User: The target is a DUF1398 domain-containing protein from Streptococcus.

Target sequence: MFTLENINRGHEQFTGPDFPKLIAYFKELGMVENRVNIQSGLVTYRSTTGQLLEKTGYQVTGLVADKVNRDQFLASLRHHQAGQTDFPTFCQETAEAGIYQWVIDLEAMTCSYVDKTGEPVFVEIIPSVDK

Starting minibinder: NLGDGEESEEDERRKRFYLSMFMMNFYESGKADRLKEYYRNDKEKYNAMLEKIKKYLINYLGYSEEEAQKIVNLIVSVVKRSQ

Here is the predicted structure of the unmutated complex.
Amino acid sequence: MFTLENINRGHEQFTGPDFPKLIAYFKELGMVENRVNIQSGLVTYRSTTGQLLEKTGYQVTGLVADKVNRDQFLASLRHHQAGQTDFPTFCQETAEAGIYQWVIDLEAMTCSYVDKTGEPVFVEIIPSVDK
Amino acid sequence: NLGDGEESEEDERRKRFYLSMFMMNFYESGKADRLKEYYRNDKEKYNAMLEKIKKYLINYLGYSEEEAQKIVNLIVSVVKRSQ
């Protein structure tokens, strides 16, 4: 059932190395989108039937920069994905580069990093999910 | 994409993407706050949780012992700074 309780249970059960299982679990719940706004801390989940669930996540200090710096963002993303920065540091660097949200689209299997206007600055394909 | 180089590159990209998602889930699940409390109040549980994280990095994400320890050390430095 598409509820915050079940979504949070998924985060607890499939934390870390079980990310492919978490994605499959979210799809079985009927999720199509997970959106993270780092300026407000708002985390949203949307279902195939249009239900919207919200919770509070990590919020950066200050405001997201108005000017987008794509090269700065990509360097920060590379460092984070290499295990060089923790999540709060990545969020702060992301905000400084003008990235406002990121969006996991479970239908397209993409993770999009968007600026304050909603324009995608960088899009990643979510890696294949093993059985 | 069945090419040898493409498979290796895809495996590395998957590993990096999964690490970033692990870090996010660690914070969203409340485990980061729990680790901070253990640092202050229960060093046995603190050390046990760090070992669990390290084992996950090695056994499921395929990091070497040295790589996993570097990631654990990053988490430790943040916990100590944030009090």

Model: All structures and effects discussed here are a structural model's predictions, plausible but unconfirmed by experiment.

User: What does Y60L do in the binder's third helix?

Model: Predicted binding is essentially unchanged. Neither the starting design nor this variant has a reliable placement on the target, so there are no contacts to compare. Y60 stays.

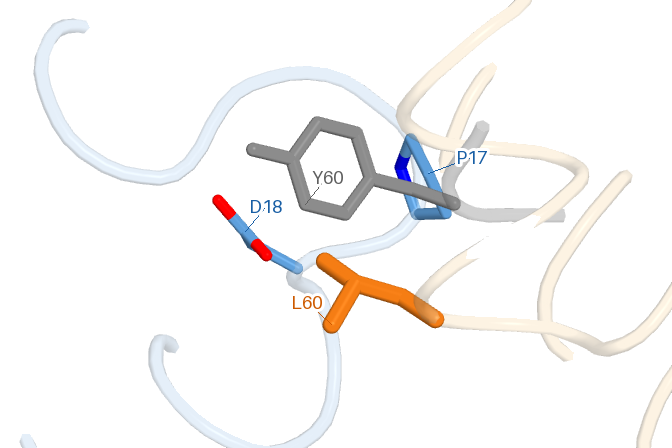
Y60L near target P17 and D18, with the old side chain in gray, the new one in orange and target residues in blue. The close-ups each come from a single predicted structure, whose polar contacts are dashed; only those that persist from model to model count as bonds in the text.

User: And K31M, in the second helix?

Model: It is predicted to be neutral. Trading the charged lysine for methionine leaves the binder's position unresolved, and the starting sequence remains the working design.

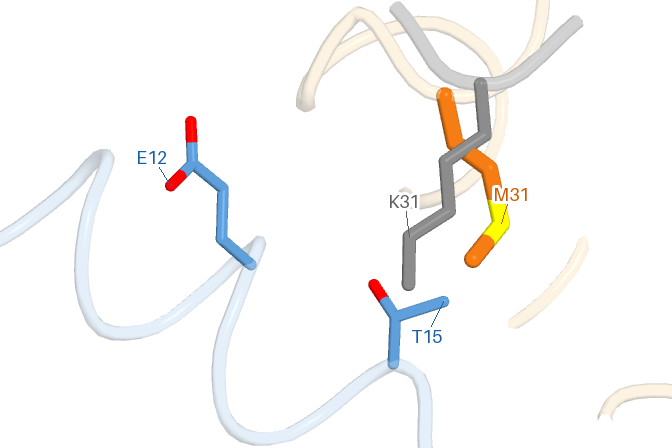
K31M with target E12 and T15.

User: What about L74D, in the fourth helix?

Model: This replacement is predicted to diminish binding and is dropped. Aspartate generally suits helices less well than leucine, which may matter, but neither version has dependable contacts to explain the result.

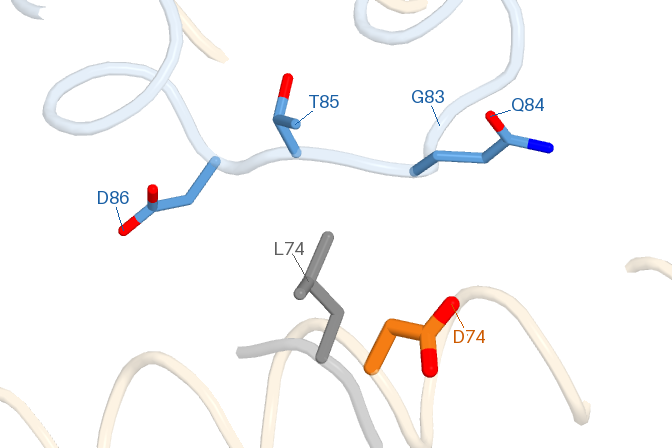
L74D beside target G83, Q84, T85 and D86.

User: How does F17H fare in the first helix?

Model: It is predicted to be deleterious, so F17 stays. Histidine is smaller and more polar than phenylalanine, but with both complexes uncertain, the loss cannot be traced to an interaction.

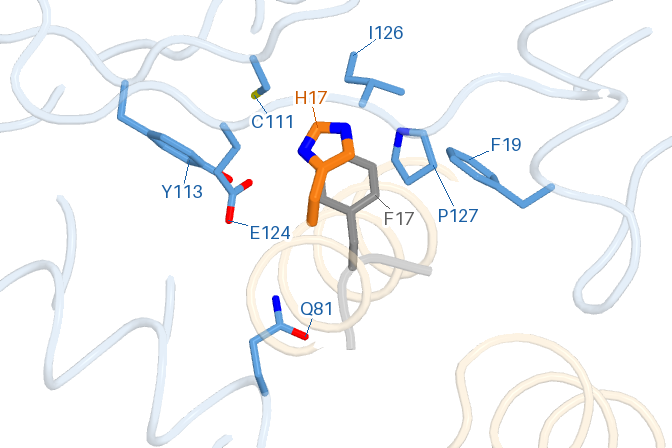
F17H among target residues including F19, C111, I126 and P127.

User: What happens with E28Q, further along that helix?

Model: Predicted binding is greatly improved. The binder now takes a defined position, with Q28 lightly brushing target V36, V43, K55, G57, Y58 and F87. Glutamine keeps glutamate's shape, sheds its charge and can donate hydrogen bonds. This largely uncharged patch may accept an amide more readily than a carboxylate, despite target K55 nearby. The variant becomes the working design.

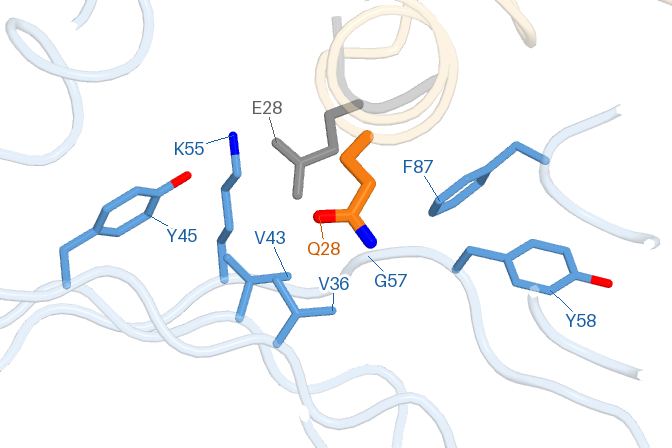
E28Q with target residues including V36, V43, Y45, K55 and Y58.

User: On that background, what does F17Y do?

Model: It is predicted to be severely damaging. Binder F17 nestles against target F19, C111, E124, I126 and P127, whereas the tyrosine variant can no longer be placed reliably. The added hydroxyl may be too bulky or polar for this mostly hydrophobic site, so phenylalanine is kept.

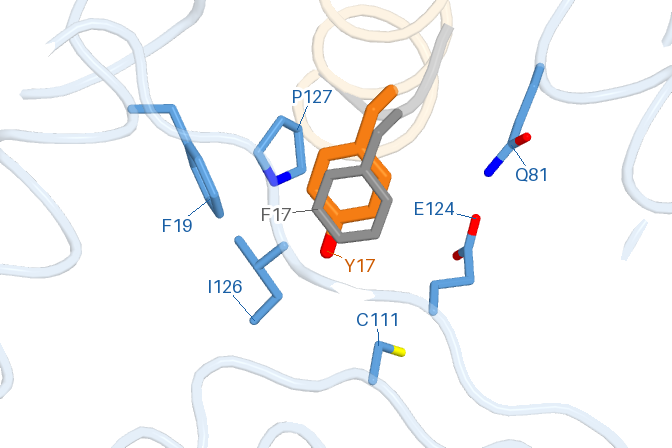
F17Y amid target F19, Q81, C111, E124, I126 and P127.

User: And M23I, also in the first helix?

Model: Predicted binding is reduced. Methionine lies against target H80 and D86, while isoleucine keeps H80 and exchanges D86 for F87. Binder Q28 also gains a hydrogen bond to target Y45, so the contacts do not clearly explain the decline. M23 remains.

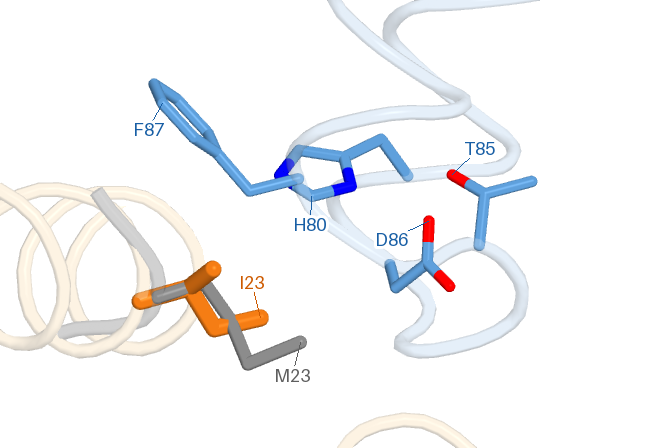
M23I near target H80, T85, D86 and F87.

User: What comes of Y56L, in the third helix?

Model: It is predicted to diminish binding and is set aside. Tyrosine covers target G16 and P17, but leucine reaches only P17. Elsewhere, binder F22, N25 and Q28 gain packing against target P17, F19 and G57, respectively, while binder F17 loses target F19 and binder K31 loses its hydrogen bond to target T15. The smaller side chain may let the interface shift unfavorably.

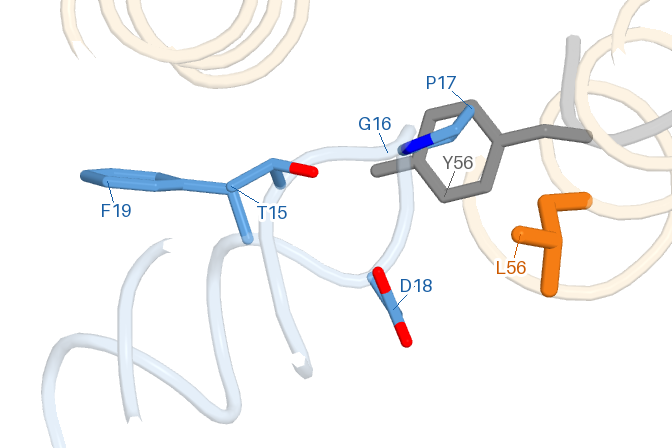
Y56L beside the target stretch from T15 to F19.

User: How about L74S?

Model: Predicted binding is sharply reduced. Leucine rests against target loop residues Q84 and T85, and with serine the whole arrangement becomes uncertain. Together with L74D, this suggests the position needs nonpolar bulk, for the interface or the binder's own fold. L74 is retained.

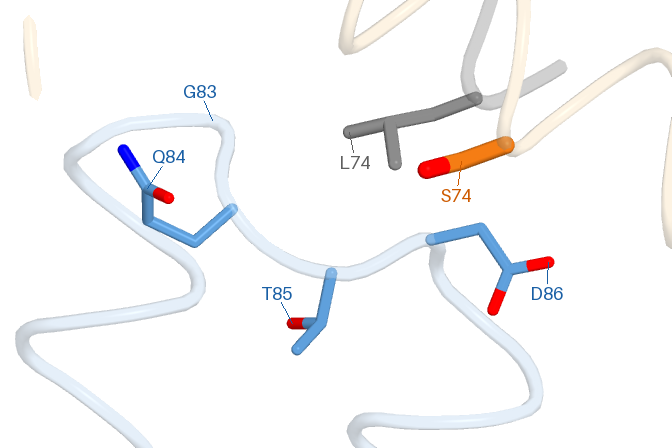
L74S with the target loop from G83 to D86.

User: What does Y56F do?

Model: This variant is predicted to be deleterious. Phenylalanine still meets target G16 and P17, and binder M21 gains target I104, but binder F17 again parts from target F19. Both replacements at 56 lose that contact, hinting that the complete tyrosine helps seat the binder. Y56 stays.

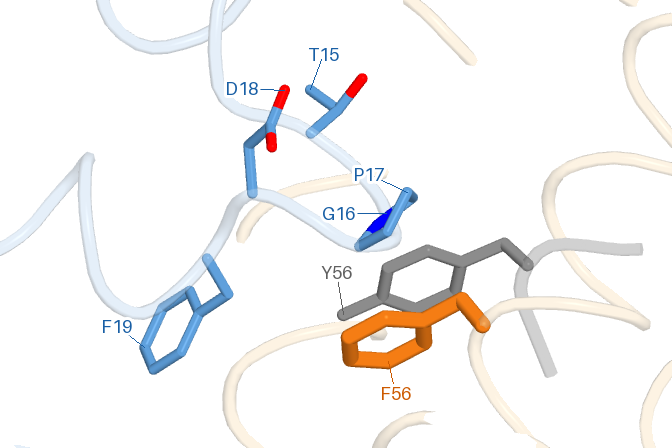
Y56F near target T15, G16, P17, D18 and F19.

User: And L74I?

Model: It is predicted to be damaging and is not kept. Contact slides from target Q84 and T85 to T85 and D86, and the hydrogen bond between binder K31 and target T15 disappears. Since isoleucine is an isomer of leucine, shape seems to matter here along with hydrophobicity.

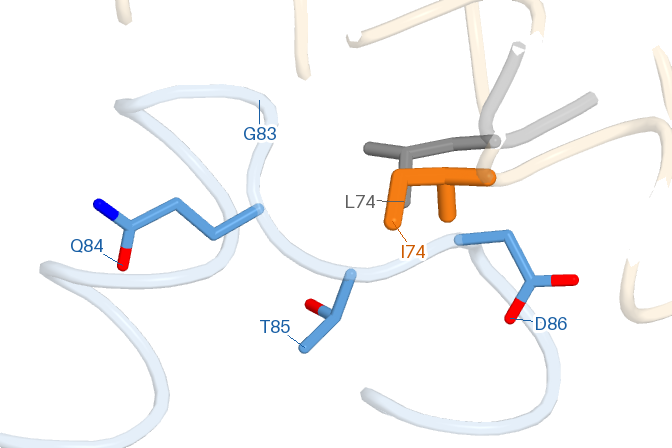
L74I alongside target G83, Q84, T85 and D86.

User: What is the effect of L19R, in the first helix?

Model: Predicted binding is reduced. Leucine only grazes target H80 through G83. Arginine presses against target Q81 and hydrogen-bonds to its backbone, and the backbone of binder R16 also bonds to Q81. However, R16 now meets the like-charged target R78, while binder R13 and K31 lose their hydrogen bonds to the target's I125 backbone and T15, respectively. Those costs plausibly outweigh the new bonds, and L19 remains.

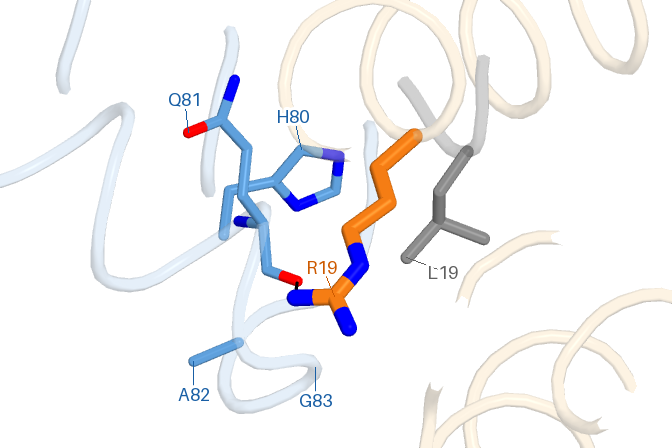
L19R beside target H80, Q81, A82 and G83.

User: What about Y18M, next door?

Model: The replacement is predicted to diminish binding. Tyrosine spans target F19, P20, P127 and V129, while methionine holds only F19 and P20. The broad ring probably helps by bridging separate stretches of the target, and it stays.

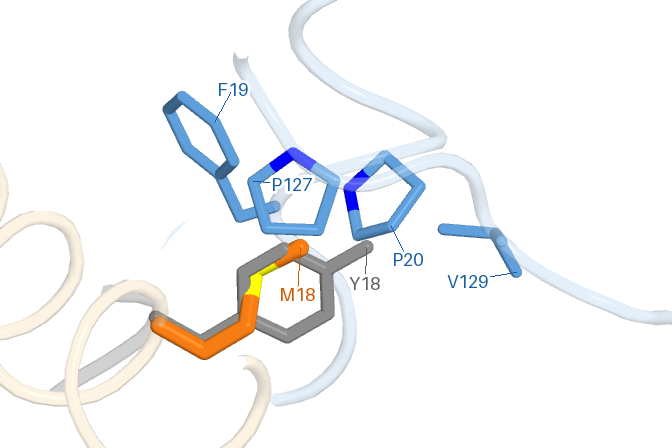
Y18M with target F19, P20, P127 and V129.

User: How does K31H fare?

Model: It is predicted to be deleterious. Histidine leans on target E12 and T15 but lacks lysine's hydrogen bond to T15, and binder F17 loses contact with target F19. Once the binder has a defined position, lysine's long reach may be useful here. K31 is kept.

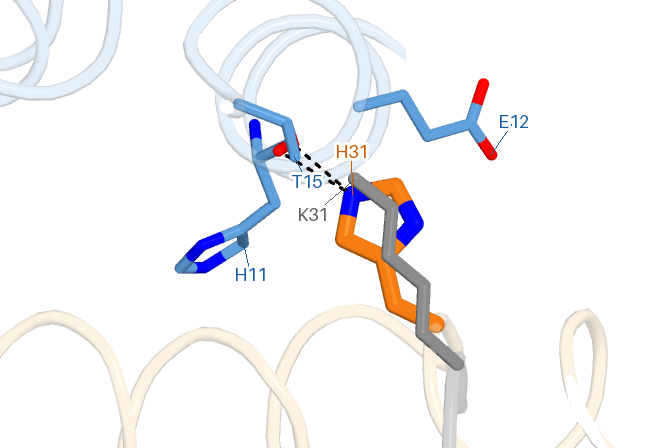
K31H near target H11, E12 and T15.

User: And E12L, in the binder's first helix?

Model: It is predicted to be beneficial. Neither side chain makes a lasting contact with the target, so direct interactions do not account for the gain. Leucine might steady the helix, or losing a negative charge might help. E12L joins E28Q in the working design.

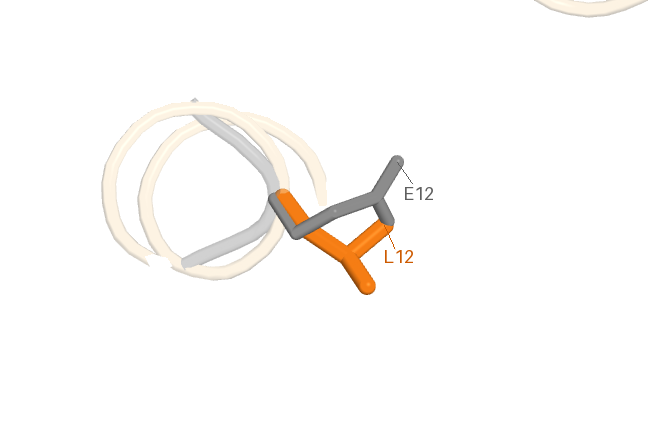
E12L on the binder, with no target residue close enough to be drawn.

User: With L12 in place, what does F17Y do?

Model: It is again predicted to diminish binding greatly. Phenylalanine's fit against target F19, C111, E124, I126 and P127 gives way to an unresolved complex. This supports the idea that the site disfavors a more polar ring, and F17 remains.

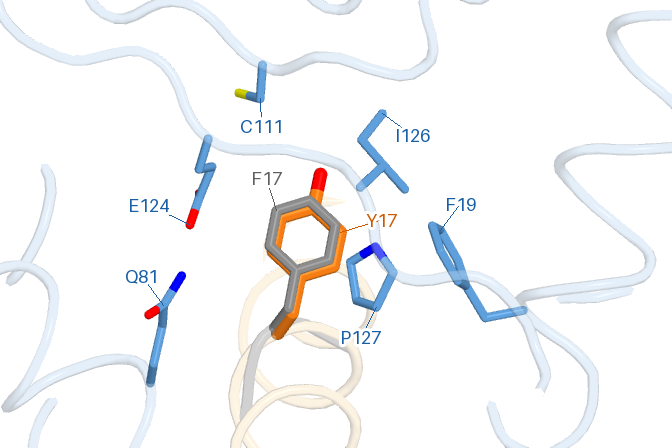
F17Y with target F19, Q81, C111, E124, I126 and P127.

User: What happens with N25F, in the first helix?

Model: It is predicted to boost binding substantially. Asparagine touches only target H11, whereas phenylalanine also reaches target F19, L22 and F26, probably filling a hydrophobic patch that the small amide leaves uncovered. Binder M23 and Y27 gain contact with target F87 and Y58, respectively, and binder Q28 adds a hydrogen bond to target N34, though binder K31 loses its packing against target T15. The replacement is carried forward.

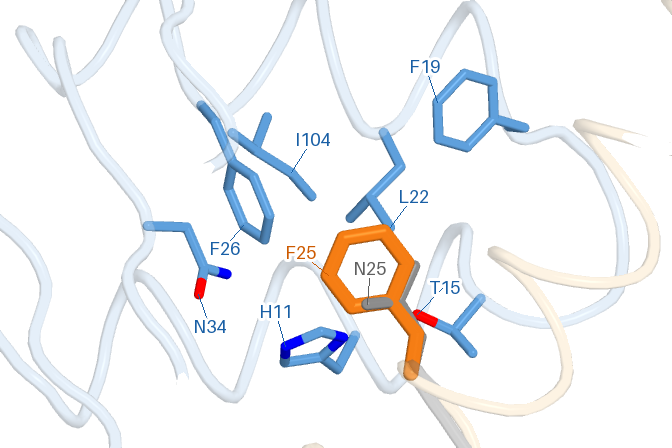
N25F among target residues including H11, F19, L22 and F26.

User: Which design comes out best overall?

Model: The one combining E12L, N25F and E28Q. Its predicted binding is greatly improved over the start, and its interface is modelled with confidence.

Final sequence: NLGDGEESEEDLRRKRFYLSMFMMFFYQSGKADRLKEYYRNDKEKYNAMLEKIKKYLINYLGYSEEEAQKIVNLIVSVVKRSQ

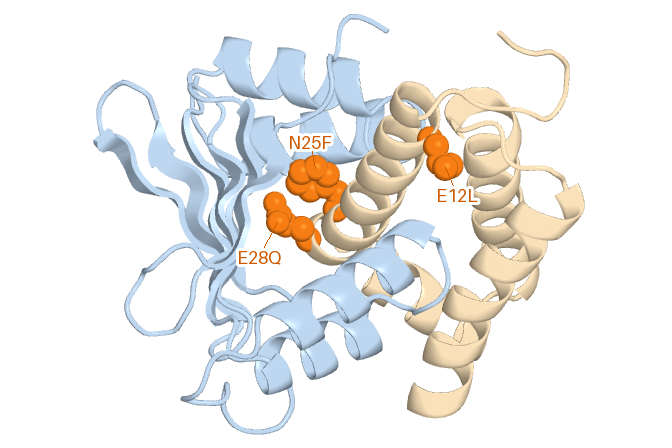
The final complex, with the target in pale blue, the binder in pale orange and the side chains from E12L, N25F and E28Q as orange spheres.

User: What does this target want from a binder?

Model: The predictions favor a helix that surrounds target F19 with aromatic rings. Phenylalanine at binder position 17 extends to target I126 and P127, tyrosine at 18 bridges target P20 and P127, and phenylalanine at 25 reaches target L22 and F26. At 28 they favor neutral glutamine, which hydrogen-bonds to target N34 and Y45, and at 23 methionine, against target H80 and F87.

On the other helices, they prefer tyrosine at 56 over target G16 and P17, leucine at 74 against target Q84 and T85, and lysine at 31, bonding to the backbone of target H11 and T15. Modelled salt bridges link binder R34 to target E12 and binder R81 to target D86, though no variant tests them. Away from the interface, leucine is preferred to glutamate at binder position 12.

The predictions argue against polar rings at 17, a negative charge at 28, smaller side chains at 18 or 56, isoleucine at 23 or 74, and small polar residues at 74. They also disfavor arginine at 19, where new hydrogen bonds come with lost ones and a close approach of like charges.